User: My target is 2-amino-4-hydroxy-6-hydroxymethyldihydropteridine pyrophosphokinase, a folate biosynthesis enzyme, from Bacteroidota. Where does this 90-residue minibinder sit on it?

Target: MGETVYLGMGSNLGDRLGNIRRAVGLCQSSIGPLMDSSAIYETTPWGFDCDRNFYNSVIRIRSTLEPEEILYRIKDIENLFGRRKTRSGYEPRVIDIDILLYGTKVINSPGLTIPHMHLPYRKFVLVPLQTLAPGFVHPLTGKTIRELLESCPDRGIVTPVAII

Starting binder: KIYSFQLDSADEDSNIFYDLFIVKNDMGTFVLLFASDENIEGSNTLILSFNGIKDKSLIPEIMKALESKFEEYGAKYDKELLKEIREALE

Predicted starting complex, target first:
């Protein structure tokens, strides 16, 4: 069988597109088949700090793994990123991968909160997620992803820039 | 378990580099080879992949495909790297 899992991805240093695309490949290989993906968006972190814009995306995968195992594999993937030695020096590689949803389950354990704590309140999560699952009912708020986005107080700018 | 190898271009004037990942788990062995231009954001391209290989008799075919891609794209490699890659597949 398996669960439908939504993963959020973010990168704000180095080759942001390449980081996300490599991470998607590793997630498919490590966690489960890719079922769908959002566009990649340029987003402003926590307000109007334009000096450190992120690229963010969301993917939907099917996985037979338990959430704790998914988290461990995510950590392994994140640890592969760091710095790349280039011919001219070092280039940072940064990827953040978060479990946004694991089926309809609610999990609150040390180091693992599902649905993700930022999901209901941040446009960099809601905008891409809404393109994949607008009708999904968030189990703690009782609102659909679309409704959460419509009422979201986050004034961050979220602009599509590429596809996966 | 994930194995990661980074290769530079054999051409010192080239901006292309390569990431090779080998992922081994209960779904089999996965091989992902990416090429990227370090000066062009978004240039990352998956140029070779094997998905969920469970038959280890295929390792020679995988190695042959990898070497062919290294030659086609001009990736710099040596026999020690090939040995490490083969060991990761095994």
């Amino acid at each position: 069988m398996g669960e439908t899992v939504y993963l959020g991805m973010g990168s704000n240093l180095g080759d942001r597109l390449g980081n996300i695309r490599r991470a998607v490949g590793l997630c498919q290989s490590s966690i489960g088949p890719l079922m769908d993906s959002s566009a990649i968006y340029e987003t402003t972190p926590w307000g109007f700090d334009c000096d450190r814009n992120f690229y963010n995306s969301v993917i939907r995968i099917r996985s037979t793994l338990e959430p704790e195992e998914i988290l461990y594999r995510i950590k392994d993937i994140e640890n592969l990123f760091g710095r790349r030695k280039t011919r001219s020096g070092y280039e940072p590689r940064v990827i953040d991968i978060d479990i946004l949803l694991y089926g309809t389950k609610v999990i609150n354990s040390p180091g693992l909160t599902i649905p993700h704590m930022h999901l209901p309140y941040r446009k960099f999560v809601l905008v891409p997620l809404q393109t994949l699952a607008p009708g999904f009912v968030h189990p703690l708020t009782g609102k659909t992803i679309r409704e959460l986005l419509e009422s979201c107080p986050d004034r961050g700018i979220v602009t599509p820039v590429a596809i996966i | 378990k994930i194995y990661s190898f980074q290769l530079d271009s054999a051409d010192e004037d080239s901006n292309i580099f390569y990431d090779l990942f080998i992922v081994k788990n209960d779904m089999g062995t996965f091989v992902l080879l990416f090429a990227s231009d370090e000066n062009i954001e978004g240039s990352n391209t998956l140029i070779l992949s094997f998905n969920g290989i469970k038959d280890k008799s295929l390792i020679p075919e995988i190695m042959k495909a990898l070497e062919s891609k290294f030659e086609e794209y001009g990736a710099k490699y040596d026999k020690e790297l090939l040995k490490e890659i083969r060991e990761a597949l095994e």

Model: The site is largely helical and rich in arginine. Target G25, L26, S29, S30 and L80 form an uncharged patch, while target R16, R21, R22, R84 and R93 supply positive charge. The binder lays three strands across this surface, with loops reaching its edges. All structures here are predicted, and each effect comes from comparing computed interface scores, not from measurement.

User: Call the best design so far the parent, and build each step on it. What does N44D do?

Model: Computed binding goes down sharply. Binder N44, in a loop, rests against target G18, and with aspartate there the binder cannot be placed reliably. The two side chains are nearly the same size, so the likely problem is a charge pressed against the helix, which is costly to strip of water.

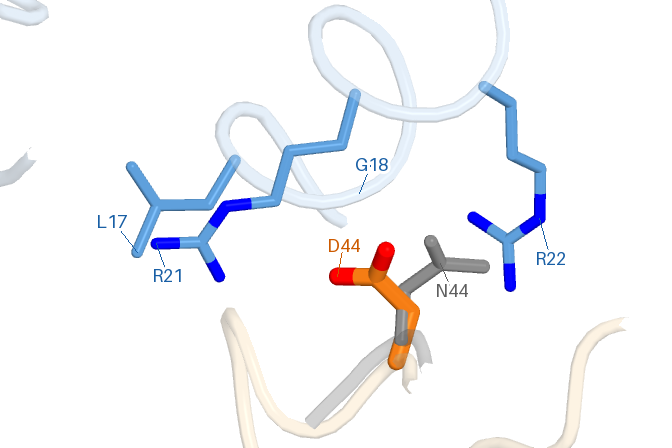
N44D near target L17, G18, R21 and R22, with the old side chain gray, the new one orange and target residues blue. These views use one predicted model apiece and draw its polar contacts as dashes; only those that persist from model to model count as bonds in the text.

User: What about L32F, on the third strand?

Model: It is computed to be strongly unfavorable. Binder L32 fits against target G25 and L26, whereas the variant has no dependable pose. Glycine lets a partner come very close to a helix, and a rigid ring may not fit that narrow space.

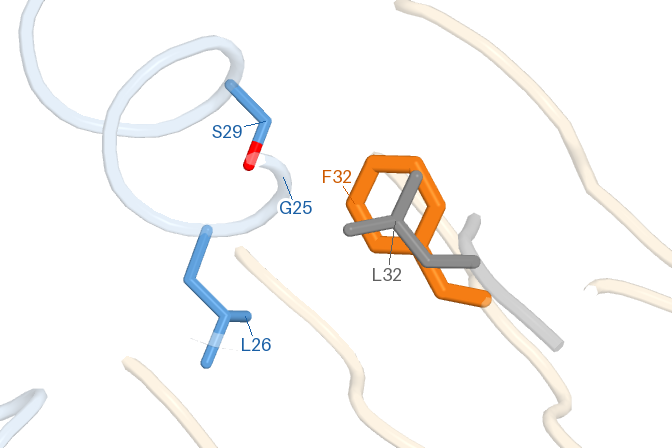
L32F beside target G25, L26 and S29.

User: And F30L, on the same strand?

Model: That variant is far inferior by the score. Binder F30 lies against target S29, and with leucine the docking becomes uncertain. A broad, flat ring plausibly covers this small residue better than a shorter, branched side chain.

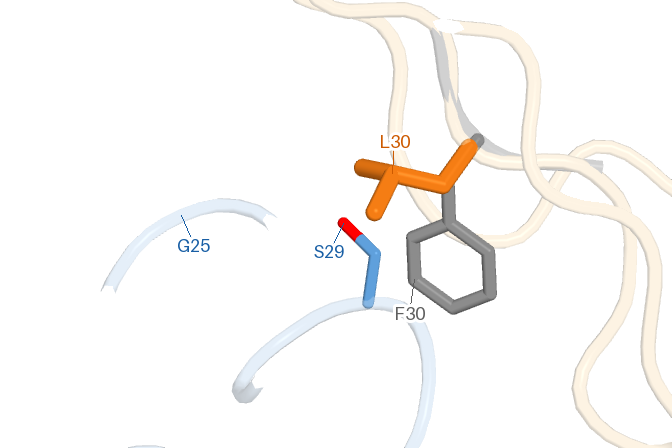
F30L laid onto the parent's pose, with target G25 and S29.

User: How does L32M fare?

Model: Computed binding goes down, though less than with phenylalanine. No trustworthy pose shows whether methionine keeps leucine's contacts with target G25 and L26. Its flexibility may make it easier to accommodate than a ring, but both results suggest a preference for leucine's compact shape.

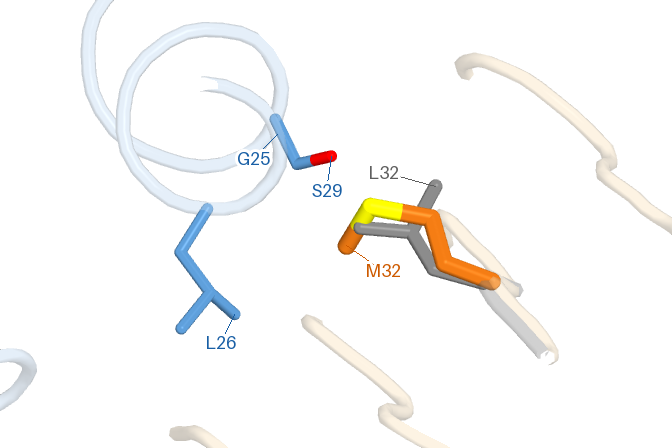
L32M beside target G25, L26 and S29.

User: What happens with F34A+E38M?

Model: The pair is computed to be highly unfavorable. In the parent, F34 on the third strand leans on target R22, and the loop residue E38 forms a salt bridge with target R84. The variant gives up both the ring and the charge, and its placement is unreliable. This step cannot divide the blame between them.

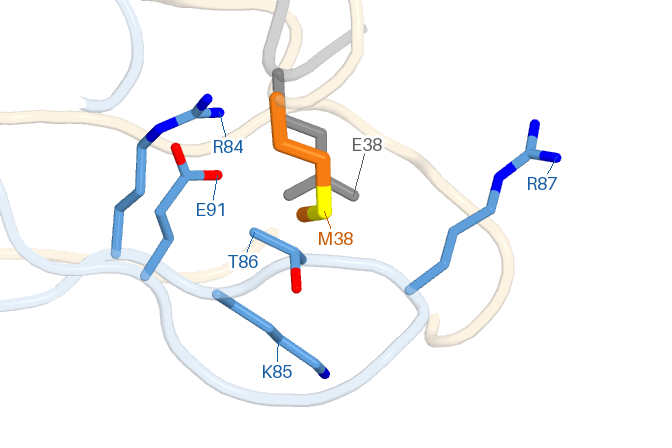
E38M with target R84, K85, T86, R87 and E91.

User: And D19Y, on the second strand?

Model: It is inferior by the score. Binder D19 lies against target R22 and makes salt bridges to both R22 and R93. Tyrosine is bulky and neutral, so it cannot replace those ion pairs, which may be why no convincing pose emerges. The starting design is still the parent.

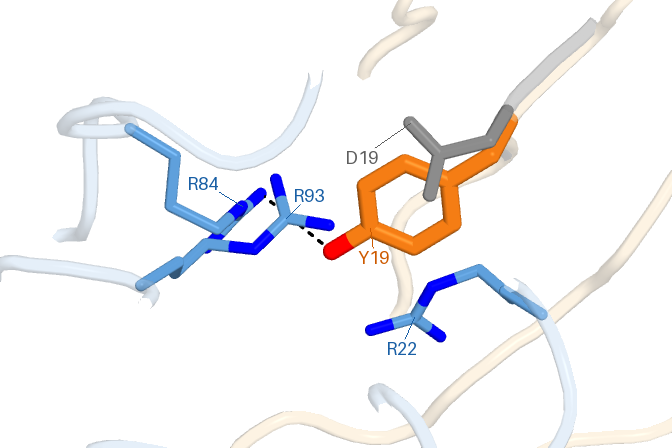
D19Y among target R22, R84 and R93.

User: What does F17Y+D26E give?

Model: Computed binding goes up greatly, and this becomes the parent. On the second strand, binder Y17 rests on target R84 just as phenylalanine does. In a loop, binder D26 only grazes target R73, whereas E26, one carbon longer, forms a salt bridge with it. That extra reach is an appealing explanation, but the substitutions arrive together and neither can take the credit alone.

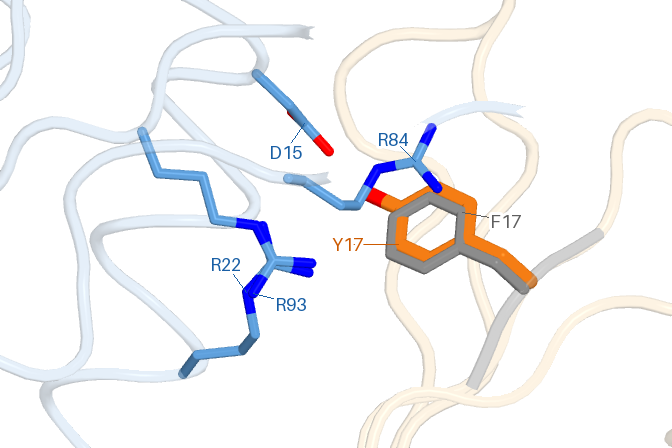
F17Y with target D15, R22, R84 and R93.

User: How does S9P+S36N compare with that parent?

Model: It is computed to be unfavorable. The backbone of binder S9, in a loop, hydrogen bonds to target R87, while P9 has no consistent contact. On the third strand, binder N36 keeps serine's hydrogen bond to target R22. Target R87 also finds new partners in the backbone of binder S14 and the charge of binder E38. Proline may reshape the loop, but these mixed changes do not clearly explain the loss.

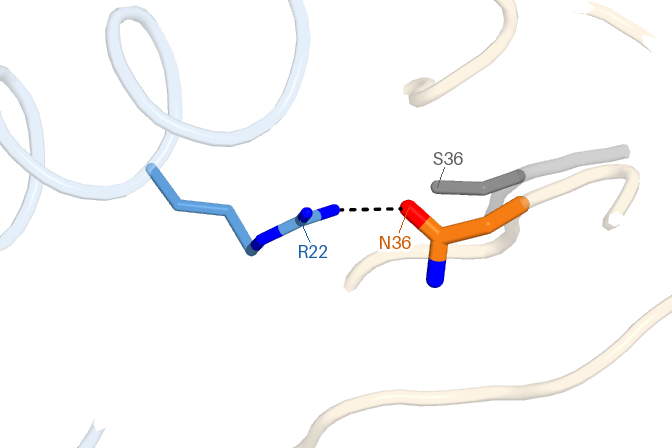
S36N next to target R22.

User: What about Y17W?

Model: Computed binding is essentially unchanged, so the parent keeps Y17. Tryptophan retains the contact with target R84 and also reaches target R22, but binder D19 stops packing against R22. The larger ring appears to trade one contact for another.

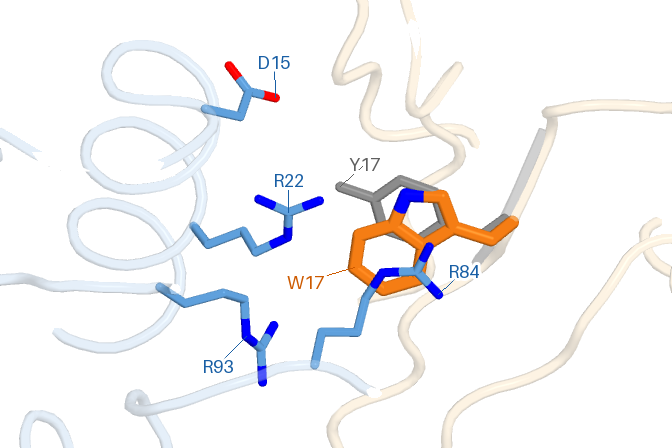
Y17W with target D15, R22, R84 and R93.

User: And V23L+G42W?

Model: By the score, it is far inferior. Binder V23, on the second strand, touches target S29, and the loop backbone at binder G42 hydrogen bonds to target D15 and R21. The variant cannot be docked with confidence. Tryptophan could well crowd a loop that approaches so closely, although the longer leucine may contribute too.

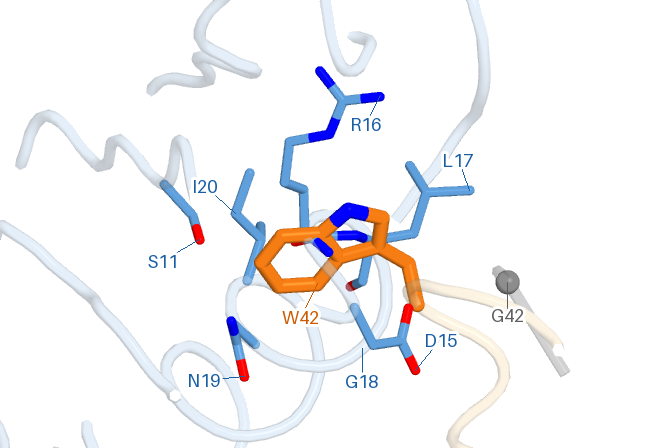
G42W laid onto the parent's pose, with target S11, D15, R16, L17, G18, N19 and I20.

User: What does N44A do?

Model: This substitution is computed to be favorable and joins the parent. Where asparagine presses on target G18, binder A44 only brushes target G18, R21 and R22. No new bond accounts for the gain. Taken with N44D, it suggests that this spot suits a small, neutral side chain that brings no polar group against the helix.

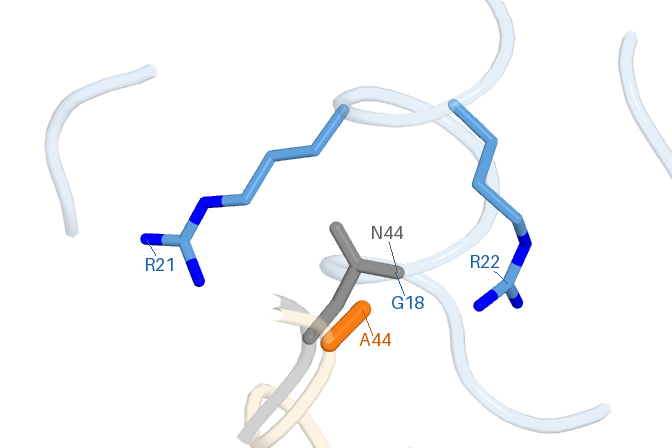
N44A facing target G18, R21 and R22.

User: How about Q6E, on the first strand?

Model: Computed binding goes down. Binder Q6 lies along target R84, and glutamate keeps that contact while adding a salt bridge, so the contacts do not explain the result. One possibility is that R84, already paired with binder D8 and E38, gains too little from another acid to offset the crowding of negative charge.

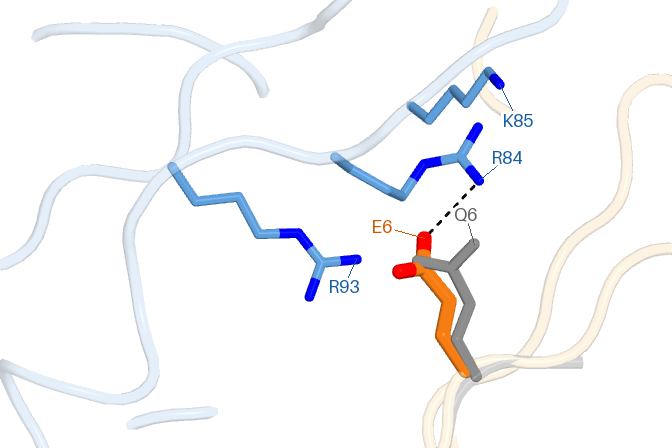
Q6E near target R84, K85 and R93.

User: And M27R?

Model: It is superior by the score and is carried forward. In its loop, binder M27 lies over target S30, I31 and G32. Arginine keeps the G32 contact and hydrogen bonds to the backbone of target Q28 and S29. These sit near the end of a helix, where carbonyl oxygens often lack partners, so arginine probably helps by capping them.

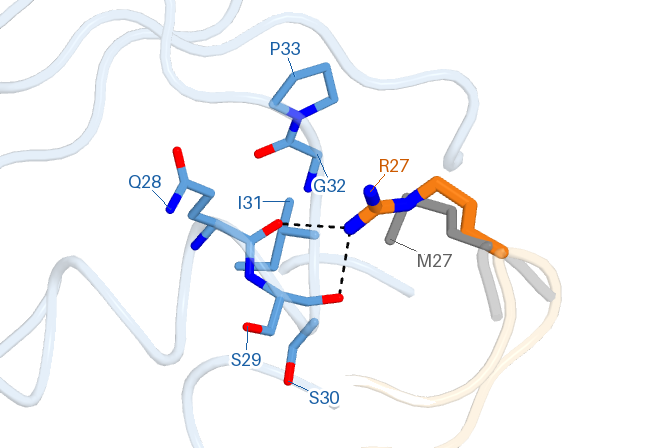
M27R with target Q28, S29, S30, I31, G32 and P33.

User: What is the effect of F21I, on the second strand?

Model: Computed binding goes down steeply. Binder F21 spans target R22, L26 and L80, but isoleucine reaches only L26. Its neighbors suffer too: binder D19 loses its salt bridge to target R22, and binder L32 loses contact with target L26. The ring seems to seat this whole part of the sheet.

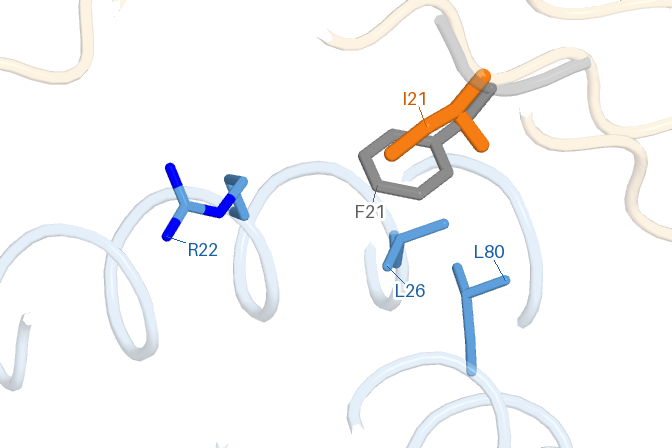
F21I against target R22, L26 and L80.

User: What about F30W+E41L?

Model: Together they are computed to be very unfavorable. Binder F30 covers target S29. Binder E41, in a loop, sits close to the like charge of target D15, but also holds target R16 through a salt bridge and a hydrogen bond to its backbone. Leucine would remove the repulsion and both bonds, while tryptophan may be too large for its spot. With no reliable pose, either could be responsible.

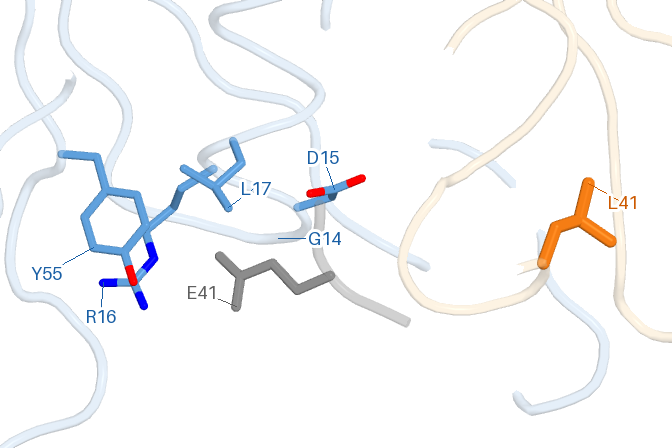
E41L laid onto the parent's pose, with target G14, D15, R16, L17 and Y55.

User: How does E38P come out?

Model: It is about level with the parent by the score, and E38 stays. The salt bridge to target R84 disappears, and proline merely skims target E91. Meanwhile, the backbones of binder D11 and S14 gain hydrogen bonds to target R87, and binder Y17 meets target T86. Either these compensate or the bridge contributes little.

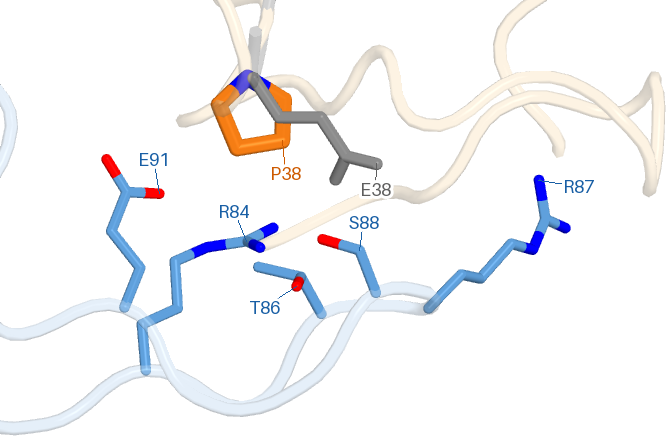
E38P with target R84, T86, R87, S88 and E91.

User: And F21Q?

Model: The variant is markedly inferior by the score. Of the ring's contacts with target R22, L26 and L80, glutamine keeps only L26, and binder L32 again loses its hold on that residue. New backbone hydrogen bonds from binder E12 and S14 to target R87 do not rescue it. Since nonpolar isoleucine and polar glutamine both fall far short, the ring's size and shape probably matter.

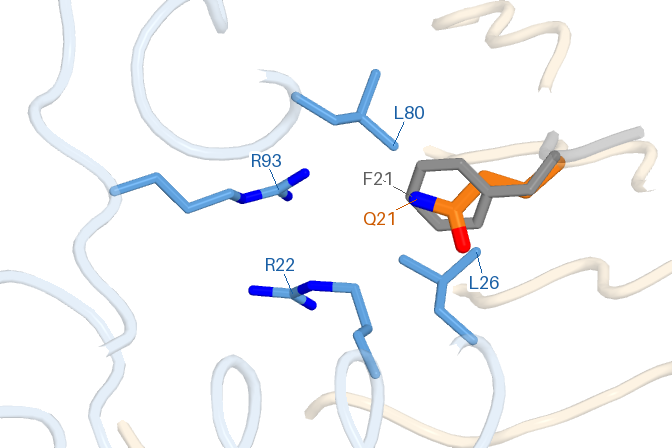
F21Q with target R22, L26, L80 and R93.

User: Which design is best overall?

Model: The one carrying F17Y+D26E+M27R+N44A. Its computed binding is far above that of the starting design, and its interface is predicted with confidence.

Final binder: KIYSFQLDSADEDSNIYYDLFIVKNERGTFVLLFASDENIEGSATLILSFNGIKDKSLIPEIMKALESKFEEYGAKYDKELLKEIREALE

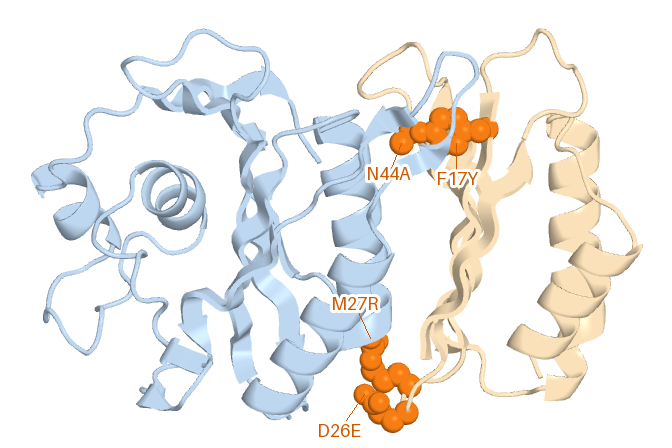
The whole final complex, with the target pale blue, the binder pale orange and side chains that differ from the start as orange spheres.

User: What does this target want from a binder?

Model: The predictions favor a closely fitted hydrophobic center: binder F21 across target R22, L26 and L80, binder L32 against target G25 and L26, and binder F30 over target S29. Shape appears to count, since other hydrophobic side chains tried at these positions lower computed binding.

Around that center, they favor an acid at binder position 19 between target R22 and R93, arginine at binder position 27 for the backbone at the helix end, and a small, neutral residue at binder position 44. Binder Y17 and E26, facing target R84 and R73 respectively, are favored as a pair. Tryptophan at binder position 17 and proline at 38 are tolerated without gain. Binder F34, E41 and G42 look worth keeping, though that evidence comes only from paired substitutions.

The predictions argue against removing the central rings, enlarging binder L32 or replacing binder D19 with a neutral ring. They also discourage adding acids simply because the site is rich in arginine: at binder positions 6 and 44 an acid lowers computed binding, in the first case despite a new salt bridge.